# A nanobody against the serine face of a carrier domain

The landmark of this site is the serine of an Asp-Ser-Leu motif, where carrier domains typically receive their phosphopantetheine arm. The target was a carrier domain-containing protein, and the binder was a nanobody. Nothing was assayed: the structures and all effects on binding were a model's predictions.

Target sequence: MSTSWGPDFEEVVRGFLPFLDEGEPLTAETDLRDAGLDSLGTVELLGKLEAQYDVRFADEALSPETFTTPGTLWAAVARLSETQAH

Starting nanobody: QVQLVESVGGLVQPGDSLRLSCAASGPYFGIFNMAWFRQVPGKEREFVSHINTDGSTKYADSVEGRFTISRDSAKRTVYLQMNTLAPEDTAAYYCAALVFDEFGPNWEDEIISWGQGTLVTVSS

The two are predicted to dock like this:
């Protein structure tokens, strides 16, 4: 399991976390809701990740747990990138 | 963005039943919790019912036992079955979509889309 993501993922995710200070680390265990992710932000974040990583979040790939932490979110993105590459 | 369209409401007699539907279009329907709200003119909108993606439901005390919310994922539609209607149920009914199911003091900030509203009138 990769808990490490590149700067592109971090930049996108931080853009939806108004309560996470610039110097505060984004970790795999950061609670995205506590960091300020809201409902509209979640929809926009999913769309940006689809575009950034060329993946599609079908209903069976999504659950509320998917966007609980950056760790769970990255795991979903990484899995889809590998399975949907071709 | 998700767009919500409610069915036509109606004018009914006390004790009657009416079923509202709300069709959703747009991406990610599978992560949306869906809700119904209502508004009597001159008052703030109030929560009626919600249904989560896992099918769990919640009702305002004033409608519990009389109203039933349900969803059909294949049709991307949520329903509100309203039984034993009373004049106090007269309101504009609004369908709403959100991702998180927290209905604390700031629940309105979580609504990402509202339907246009549909009027239900129960004669007095």
């Amino acid at each position: 399991m990769s808990t490490s993501w590149g700067p592109d993922f971090e930049e996108v995710v931080r853009g939806f976390l108004p309560f996470l200070d610039e110097g505060e680390p984004l970790t795999a265990e950061t609670d995205l809701r506590d960091a300020g992710l809201d409902s509209l932000g979640t929809v926009e974040l999913l769309g940006k990740l689809e575009a950034q990583y060329d993946v599609r979040f079908a209903d069976e790939a999504l659950s509320p747990e998917t966007f609980t932490t950056p760790g769970t979110l990255w795991a979903a993105v990484a899995r889809l990138s590998e399975t949907q590459a071709h | 963005q998700v767009q919500l369209v409610e069915s036509v409401g109606g004018l009914v007699q006390p004790g009657d039943s009416l079923r509202l539907s709300c069709a959703a279009s747009g991406p990610y329907f599978g992560i949306f919790n869906m809700a119904w709200f209502r508004q009597v003119p001159g008052k703030e909108r109030e929560f009626v019912s919600h249904i989560n993606t896992d099918g769990s439901t919640k009702y305002a005390d004033s409608v519990e036992g009389r109203f039933t919310i349900s969803r059909d994922s294949a049709k991307r539609t949520v329903y509100l079955q309203m039984n034993t209607l009373a004049p106090e149920d007269t309101a504009a009914y609004y369908c709403a979509a959100l991702v998180f199911d927290e209905f604390g003091p700031n629940w309105e900030d979580e609504i990402i889309s509202w339907g246009q509203g549909t009027l239900v009138t129960v004669s007095s």

Numbering runs sequentially along each chain, without an antibody scheme. In the starting design, the binder's CDR3 loop gathered around that serine, target Ser39, and nearby Arg33. Its CDR1 loop lay against a largely greasy patch including target Val43, Leu46 and Leu62. Every edit was to the nanobody, and each mutant was compared with the current lead, initially the starting design.

## CDR1 and the Leu46 patch

The first mutant, with phenylalanine in place of Tyr28 and aspartate in place of Gly104, was predicted to bind more tightly and became the current lead. Phe28 lost tyrosine's hydrogen bond to target Glu50 and its contact with Phe57, but stayed against Val43, Leu46 and Leu62 and reached Gly47. Binder Ile31 gained packing on target Leu46, Ser63 and Pro64. Asp104 in CDR3 made no steady contact, and neither edit could be credited alone.

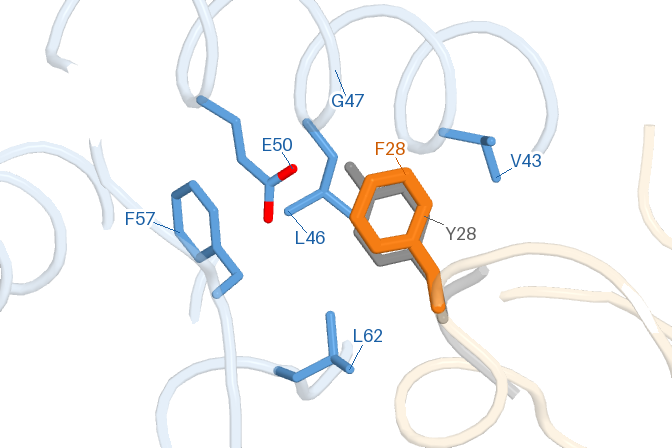
Phenylalanine in place of Tyr28 near target Val43, Leu46 and Glu50, with the old side chain gray, the new one orange and target residues blue. Only one of the repeated predictions is pictured each time, with dashes for its possible hydrogen bonds; the discussion ignores those that don't recur across predictions.

With methionine in place of Phe28, serine in place of Phe100 and glutamine in place of Glu110, predicted binding was far weaker, and no reliable pose emerged. The edits removed the ring on target Leu46, the ring lying across Arg33 through Ser39, and a charge paired with Arg33. Any of these losses could have mattered.

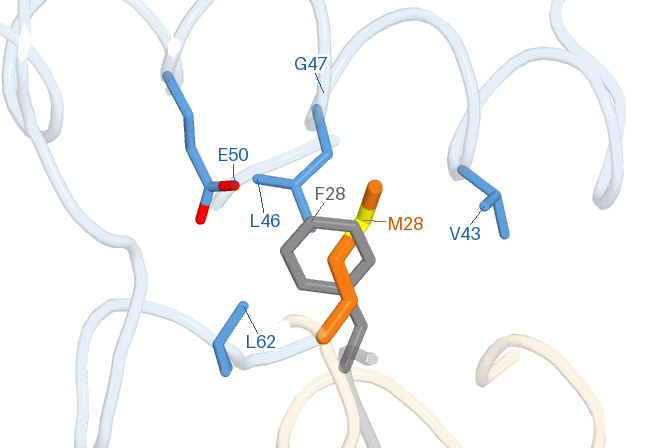
Methionine in place of Phe28, beside target Val43, Leu46 and Leu62.

Tyrosine in place of Phe28, serine in place of Gly30 and glutamate in place of Asp109 gave tighter predicted binding, and all were carried forward. Tyr28 hydrogen-bonded to target Glu50 and the Gly47 backbone. Where glycine had only grazed target Leu62, Ser30 rested on Asp59 and hydrogen-bonded to its backbone, while framework Arg76 gained a salt bridge to Asp59. Glu109 stayed off the target. The added polar bonds plausibly outweighed some packing lost by binder Ile31 and Val99.

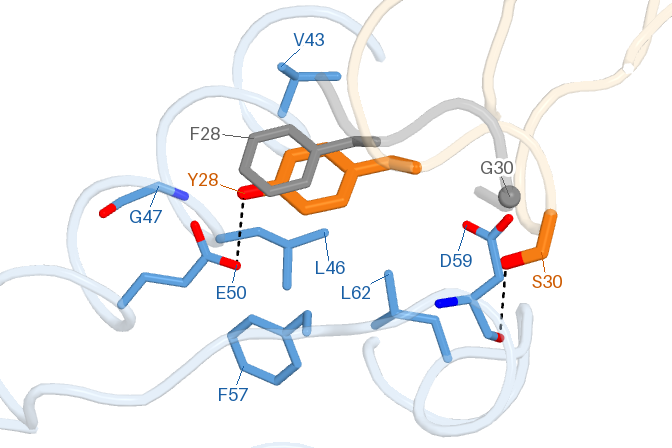
Tyrosine in place of Phe28 and serine in place of Gly30, near target Gly47, Glu50 and Asp59.

## CDR3 around Ser39 and Arg33

A mutant with glutamate in place of Thr53 and asparagine in place of Glu110 was predicted to bind far more weakly. Glu110 had formed a salt bridge with target Arg33 and hydrogen bonds to Ser39, whereas the shorter, neutral asparagine only brushed Asp38 and Ser39. That loss was the likelier cause, although Glu53 in CDR2 also brought a charge against nonpolar target Pro64.

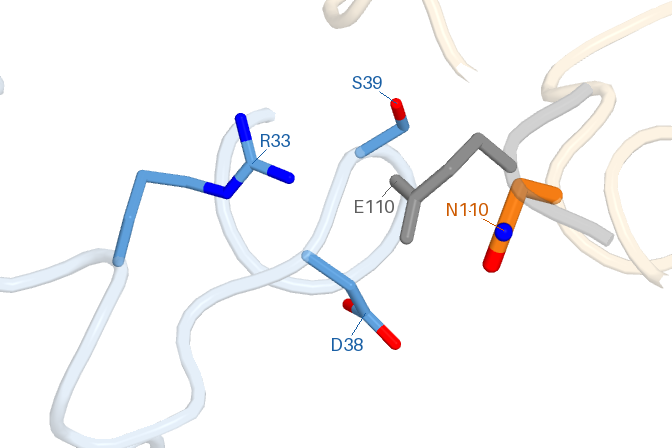
Asparagine in place of Glu110, near target Arg33, Asp38 and Ser39.

Glycine in place of Leu98, together with arginine in place of Glu109, weakened predicted binding. Position 98 only skimmed target Ser39 before and after, and position 109 had no steady partner, so contacts did not explain the result. Glycine may have loosened CDR3, or the charge reversal may have disturbed it.

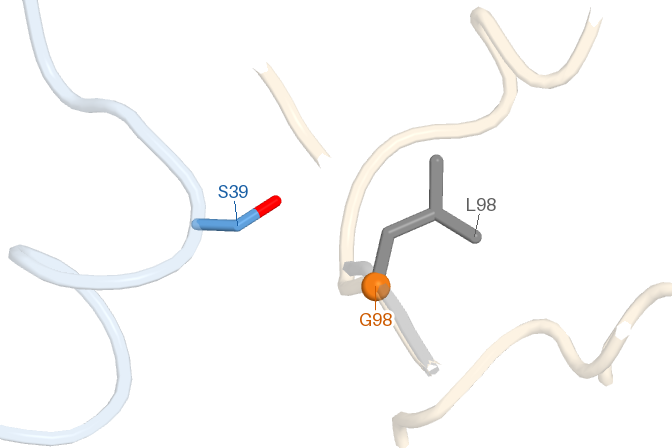
Glycine in place of Leu98, beside target Ser39.

Threonine in place of Leu98 and tyrosine in place of Phe100 left predicted binding about the same, and the current lead stayed. Thr98 was as peripheral as leucine. Tyr100 gave up target Leu37 but kept the packing on Arg33, Asp38, Ser39 and Phe67 and the backbone hydrogen bond to Ser39, suggesting room for either ring.

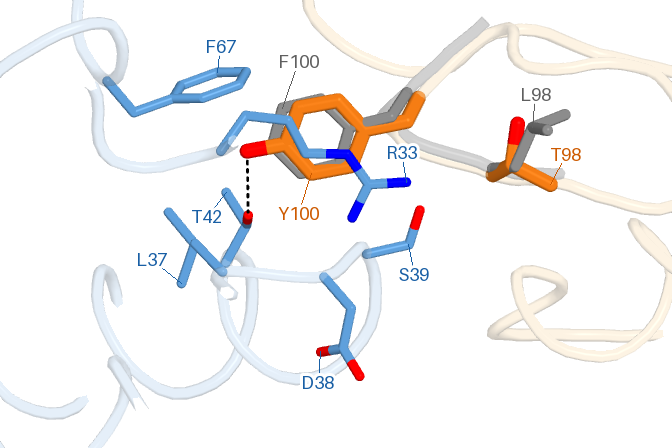
Tyrosine in place of Phe100 and threonine in place of Leu98, near target Arg33, Ser39 and Phe67.

## Positions 28 and 100 and their neighbors

Given valine in place of Tyr28 and aspartate in place of Glu102, the nanobody was predicted to bind much more weakly and had no dependable pose. Valine was probably too short to span target Val43, Leu46, Phe57 and Leu62, and it lacked a hydroxyl for Glu50. Aspartate kept the charge that Glu102 had offered target Arg33, though with less reach.

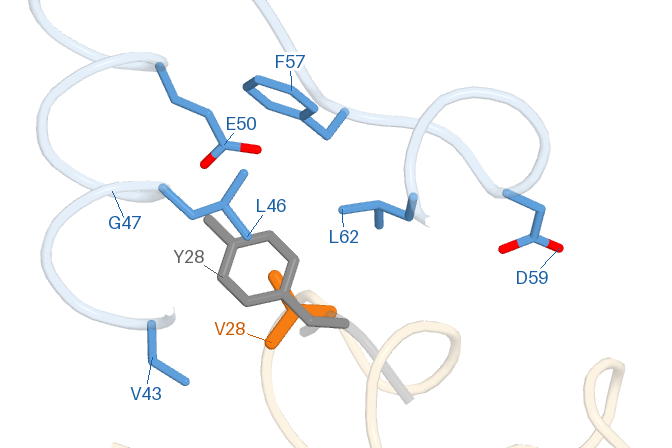
Valine in place of Tyr28, amid target Val43, Leu46, Glu50 and Leu62.

The next mutant had tyrosine in place of Ser30, histidine in place of Leu98 and asparagine in place of Phe100. Its predicted binding was far weaker, and the model could not place it with confidence. Asparagine removed the broad ring between target Arg33 and Phe67, while tyrosine added bulk where serine had fitted against Asp59. Histidine's share, at a position with little contact, was unclear.

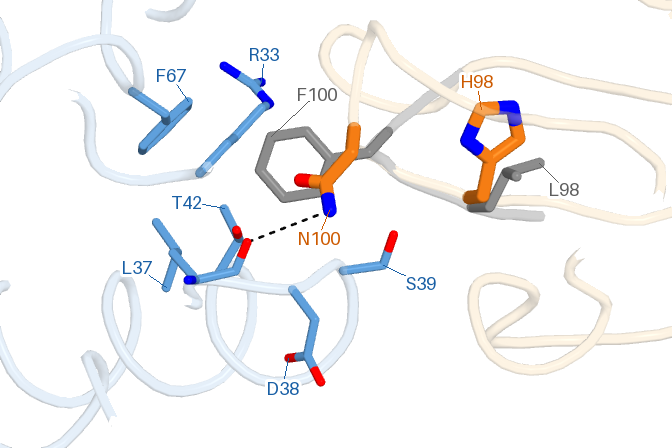
Asparagine in place of Phe100 and histidine in place of Leu98, near target Arg33, Ser39 and Phe67.

Aspartate in place of Tyr28 and phenylalanine in place of Thr53 made predicted binding much weaker, leaving the pose uncertain. In the old pose, aspartate would have put a negative charge on a greasy patch beside target Glu50, a likely penalty. Phenylalanine also added bulk where threonine had just reached target Pro64.

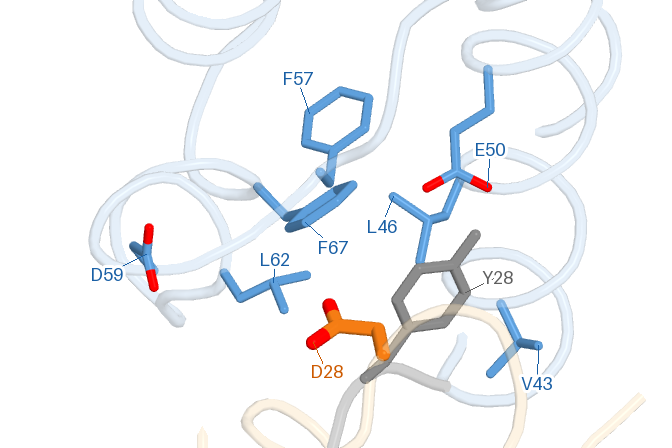
Aspartate in place of Tyr28, near target Leu46, Glu50 and Phe57.

Alanine in place of Leu98, tyrosine in place of Phe100 and aspartate in place of Glu102 produced a mutant predicted to bind more tightly, which became the current lead. Ala98 still only grazed target Ser39, and Tyr100 again kept the ring's contacts except Leu37. Asp102 held the salt bridge to target Arg33 without glutamate's packing on it. Since Tyr100 had made little difference alongside Thr98, Ala98 or Asp102 may have contributed, but no new contact explained the gain.

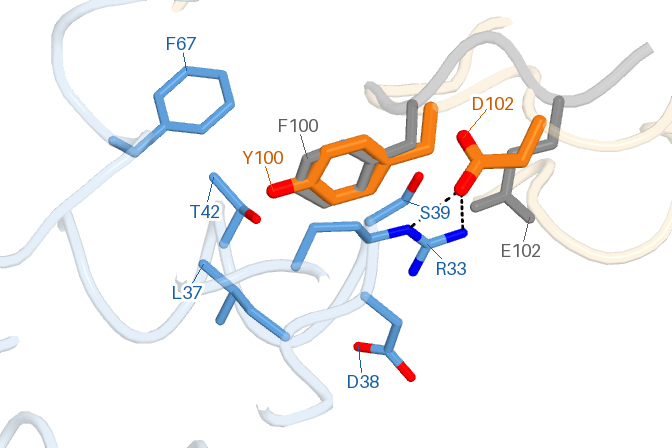
Tyrosine in place of Phe100 and aspartate in place of Glu102, near target Arg33, Asp38 and Ser39.

With arginine in place of Tyr28 and phenylalanine in place of Tyr100, the prediction was for far weaker binding. Arg28 formed a salt bridge with target Glu50 but lost Val43, Phe57 and Gly47, and binder Ser30 and Arg76 lost contacts with target Asp59. Phe100 traded target Phe67 for Leu37, Thr42 and Pro64. Because earlier leads had carried Phe100, arginine was the stronger suspect.

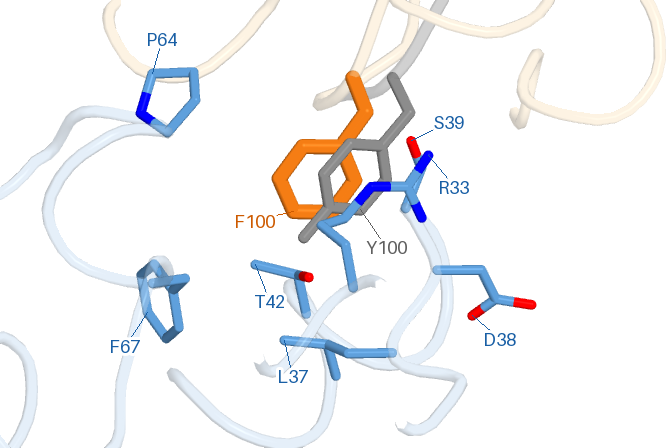
Phenylalanine in place of Tyr100, among target Arg33, Leu37, Thr42 and Pro64.

A mutant combining phenylalanine in place of Tyr28, valine in place of Ile31 and leucine in place of Tyr100 was predicted to bind far more weakly, with no trustworthy pose. Each edit trimmed a contact residue. Position 28 lost its hydroxyl, position 31 had less to offer target Leu62, Ser63 and Phe67, and position 100 lost its flat ring. Phe28 had been tolerated before, which pointed toward the other edits or the combination.

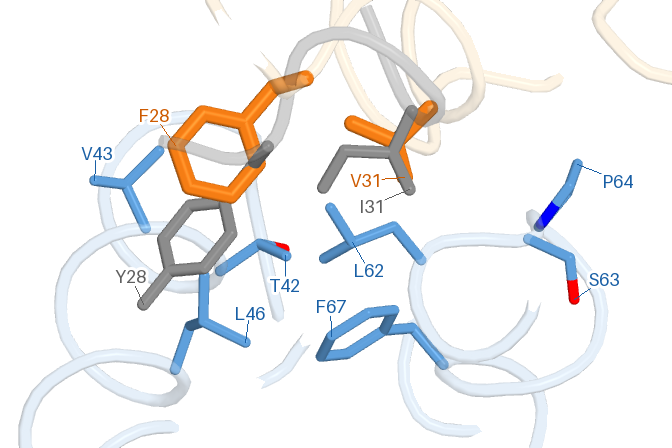
Phenylalanine in place of Tyr28 and valine in place of Ile31, near target Leu46, Leu62 and Phe67.

## Val43, Asp59 and the Arg33 salt bridges

Phenylalanine in place of Tyr28, tryptophan in place of Phe32 and asparagine in place of Asp102 sharply weakened predicted binding. Phe28 kept its packing but lost the hydrogen bonds to target Gly47 and Glu50. Trp32, despite its size, only brushed target Val43, on which phenylalanine had rested. Neutral Asn102 lost the salt bridge to target Arg33, so the cost may have been spread over both loops.

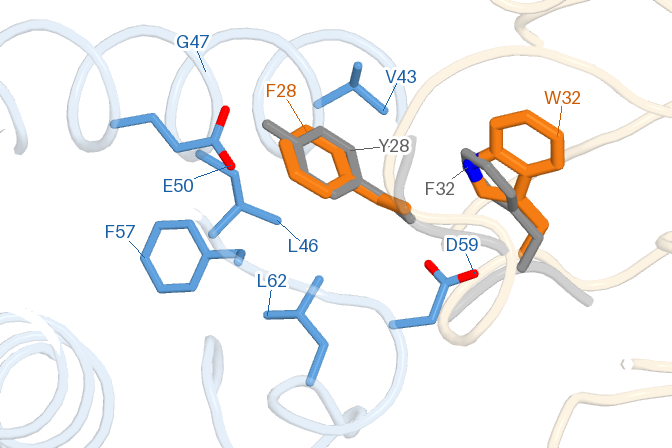
Phenylalanine in place of Tyr28 and tryptophan in place of Phe32, near target Val43, Leu46 and Glu50.

Carrying isoleucine in place of Phe32, methionine in place of Tyr100 and leucine in place of Glu110, another mutant was predicted to bind much more weakly. Ile32 lost target Val43, and Met100 lost Asp38 and Ser39 while picking up Leu37 and Thr42. Leu110 kept a backbone hydrogen bond to target Ser39 but could not pair with Arg33. Binder Tyr28 also slipped off Val43 and Glu50, suggesting a wider disturbance.

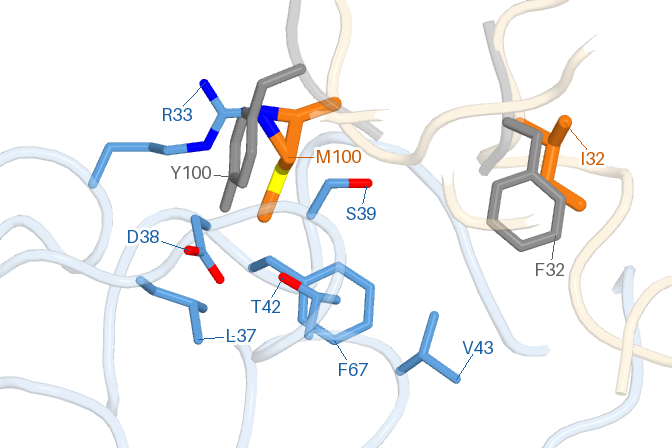
Methionine in place of Tyr100 and isoleucine in place of Phe32, near target Arg33, Ser39 and Val43.

Arginine in place of Tyr28 and leucine in place of Ser30 gave far weaker predicted binding. Arg28 again paired with target Glu50 and lost Val43 and Phe57, though its backbone now bonded to Asp59. Leu30 lay on target Asp59 without serine's hydrogen bonds to that residue and Leu62. Both arginine mutants suggested that a salt bridge was a poor exchange for the ring's packing.

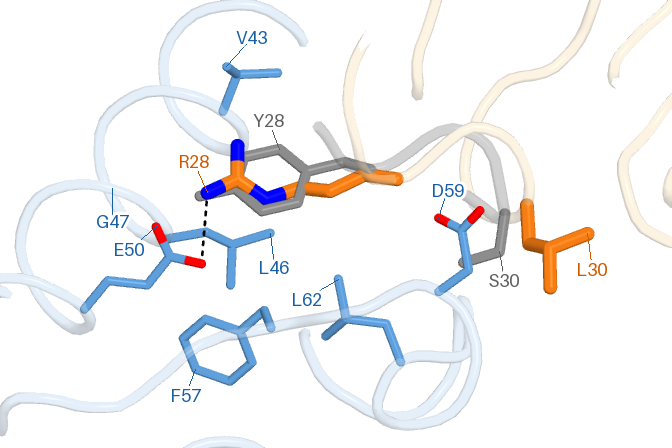
Arginine in place of Tyr28 and leucine in place of Ser30, near target Glu50, Asp59 and Leu62.

Glutamine in place of Ala98, phenylalanine in place of Tyr100 and glutamate in place of Asp102 yielded a large drop in predicted binding. Phe100 regained target Leu37, but Glu102 no longer held Arg33, and binder Arg76 lost its bridge to target Asp59. This mutant differed from the previous lead only at position 98, so glutamine may have unsettled the loop, although it scarcely met target Ser39.

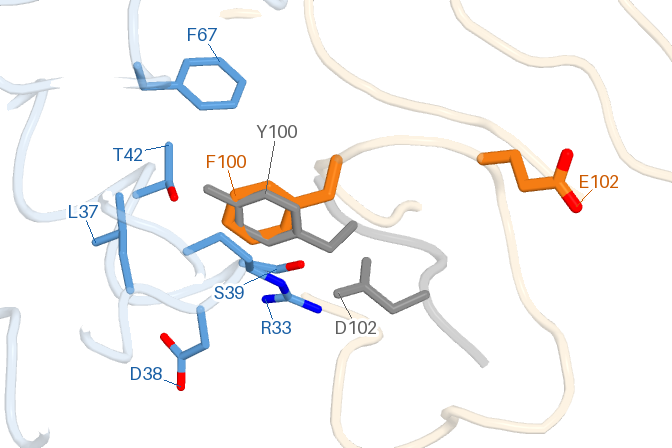
Phenylalanine in place of Tyr100 and glutamate in place of Asp102, near target Arg33, Leu37 and Ser39.

With isoleucine in place of Thr53 and histidine in place of Val99, the nanobody was predicted to bind far more weakly, and no convincing pose was found. Val99 had nestled against target Ser39, Thr42 and Phe67, a space that may not have suited a larger, polar ring. Thr53 had rested on target Pro64, and the effect of changing it could not be separated.

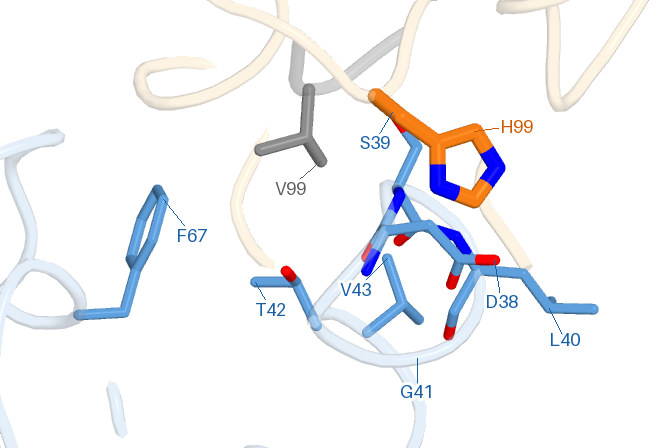
Histidine in place of Val99, overlaid on the earlier design's pose near target Ser39, Thr42 and Phe67.

A mutant with phenylalanine in place of Tyr28, valine in place of Phe29 and arginine in place of Glu110 was predicted to bind much more weakly. Phe28 packed without tyrosine's hydrogen bonds, and position 29 lost its backbone bond to target Asp59. Arg110 lost the bonds to target Ser39 and set a positive charge close to Arg33, probably turning attraction into repulsion.

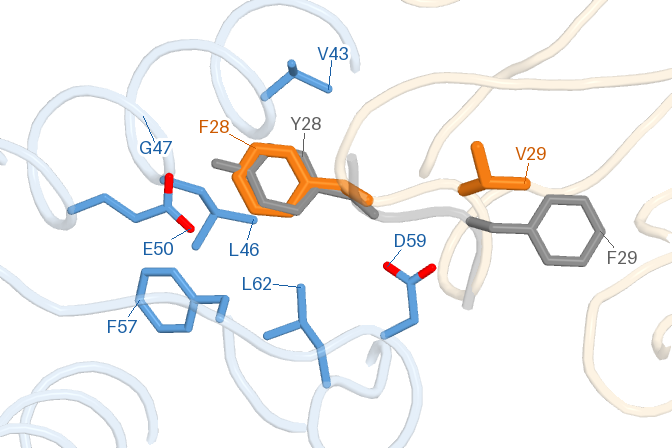
Phenylalanine in place of Tyr28 and valine in place of Phe29, near target Leu46, Glu50 and Asp59.

## The whole interface

The best design was the lead that introduced Ala98, Tyr100 and Asp102, while retaining Ser30, Asp104 and Glu109 from earlier edits. It had a confidently modelled interface and was predicted to bind far more tightly than the start.

Final nanobody: QVQLVESVGGLVQPGDSLRLSCAASGPYFSIFNMAWFRQVPGKEREFVSHINTDGSTKYADSVEGRFTISRDSAKRTVYLQMNTLAPEDTAAYYCAAAVYDDFDPNWEEEIISWGQGTLVTVSS

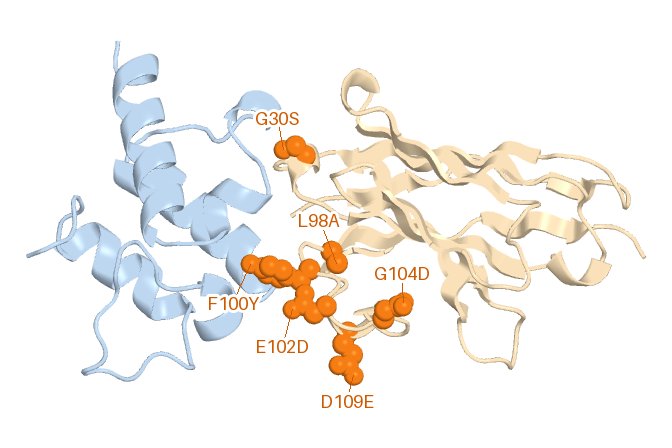
The final complex, with the target pale blue, the binder pale orange and side chains that differ from the start as orange spheres.

Because edits always came in groups, the preference at any one position remained an inference. In CDR1, the predictions favored an aromatic ring at binder position 28 on the target's Val43, Leu46 and Leu62 patch, with tyrosine also able to bond to Glu50. They favored small, polar Ser30 beside target Asp59, supported by binder Phe29 and Arg76, and the packing of binder Ile31 and Phe32. In CDR2, no replacement tried was favored over Thr53 against target Pro64.

In CDR3, the predictions favored compact Val99 and tyrosine or phenylalanine at 100 around target Ser39, with alanine at 98. Target Arg33 was best met by acidic side chains, Asp102 and Glu110, the latter also bonding to Ser39. The changes to avoid, by these predictions, were a non-aromatic residue at 28 or 100, added bulk at 30, 32 or 99, and any loss or reversal of the negative charges facing Arg33.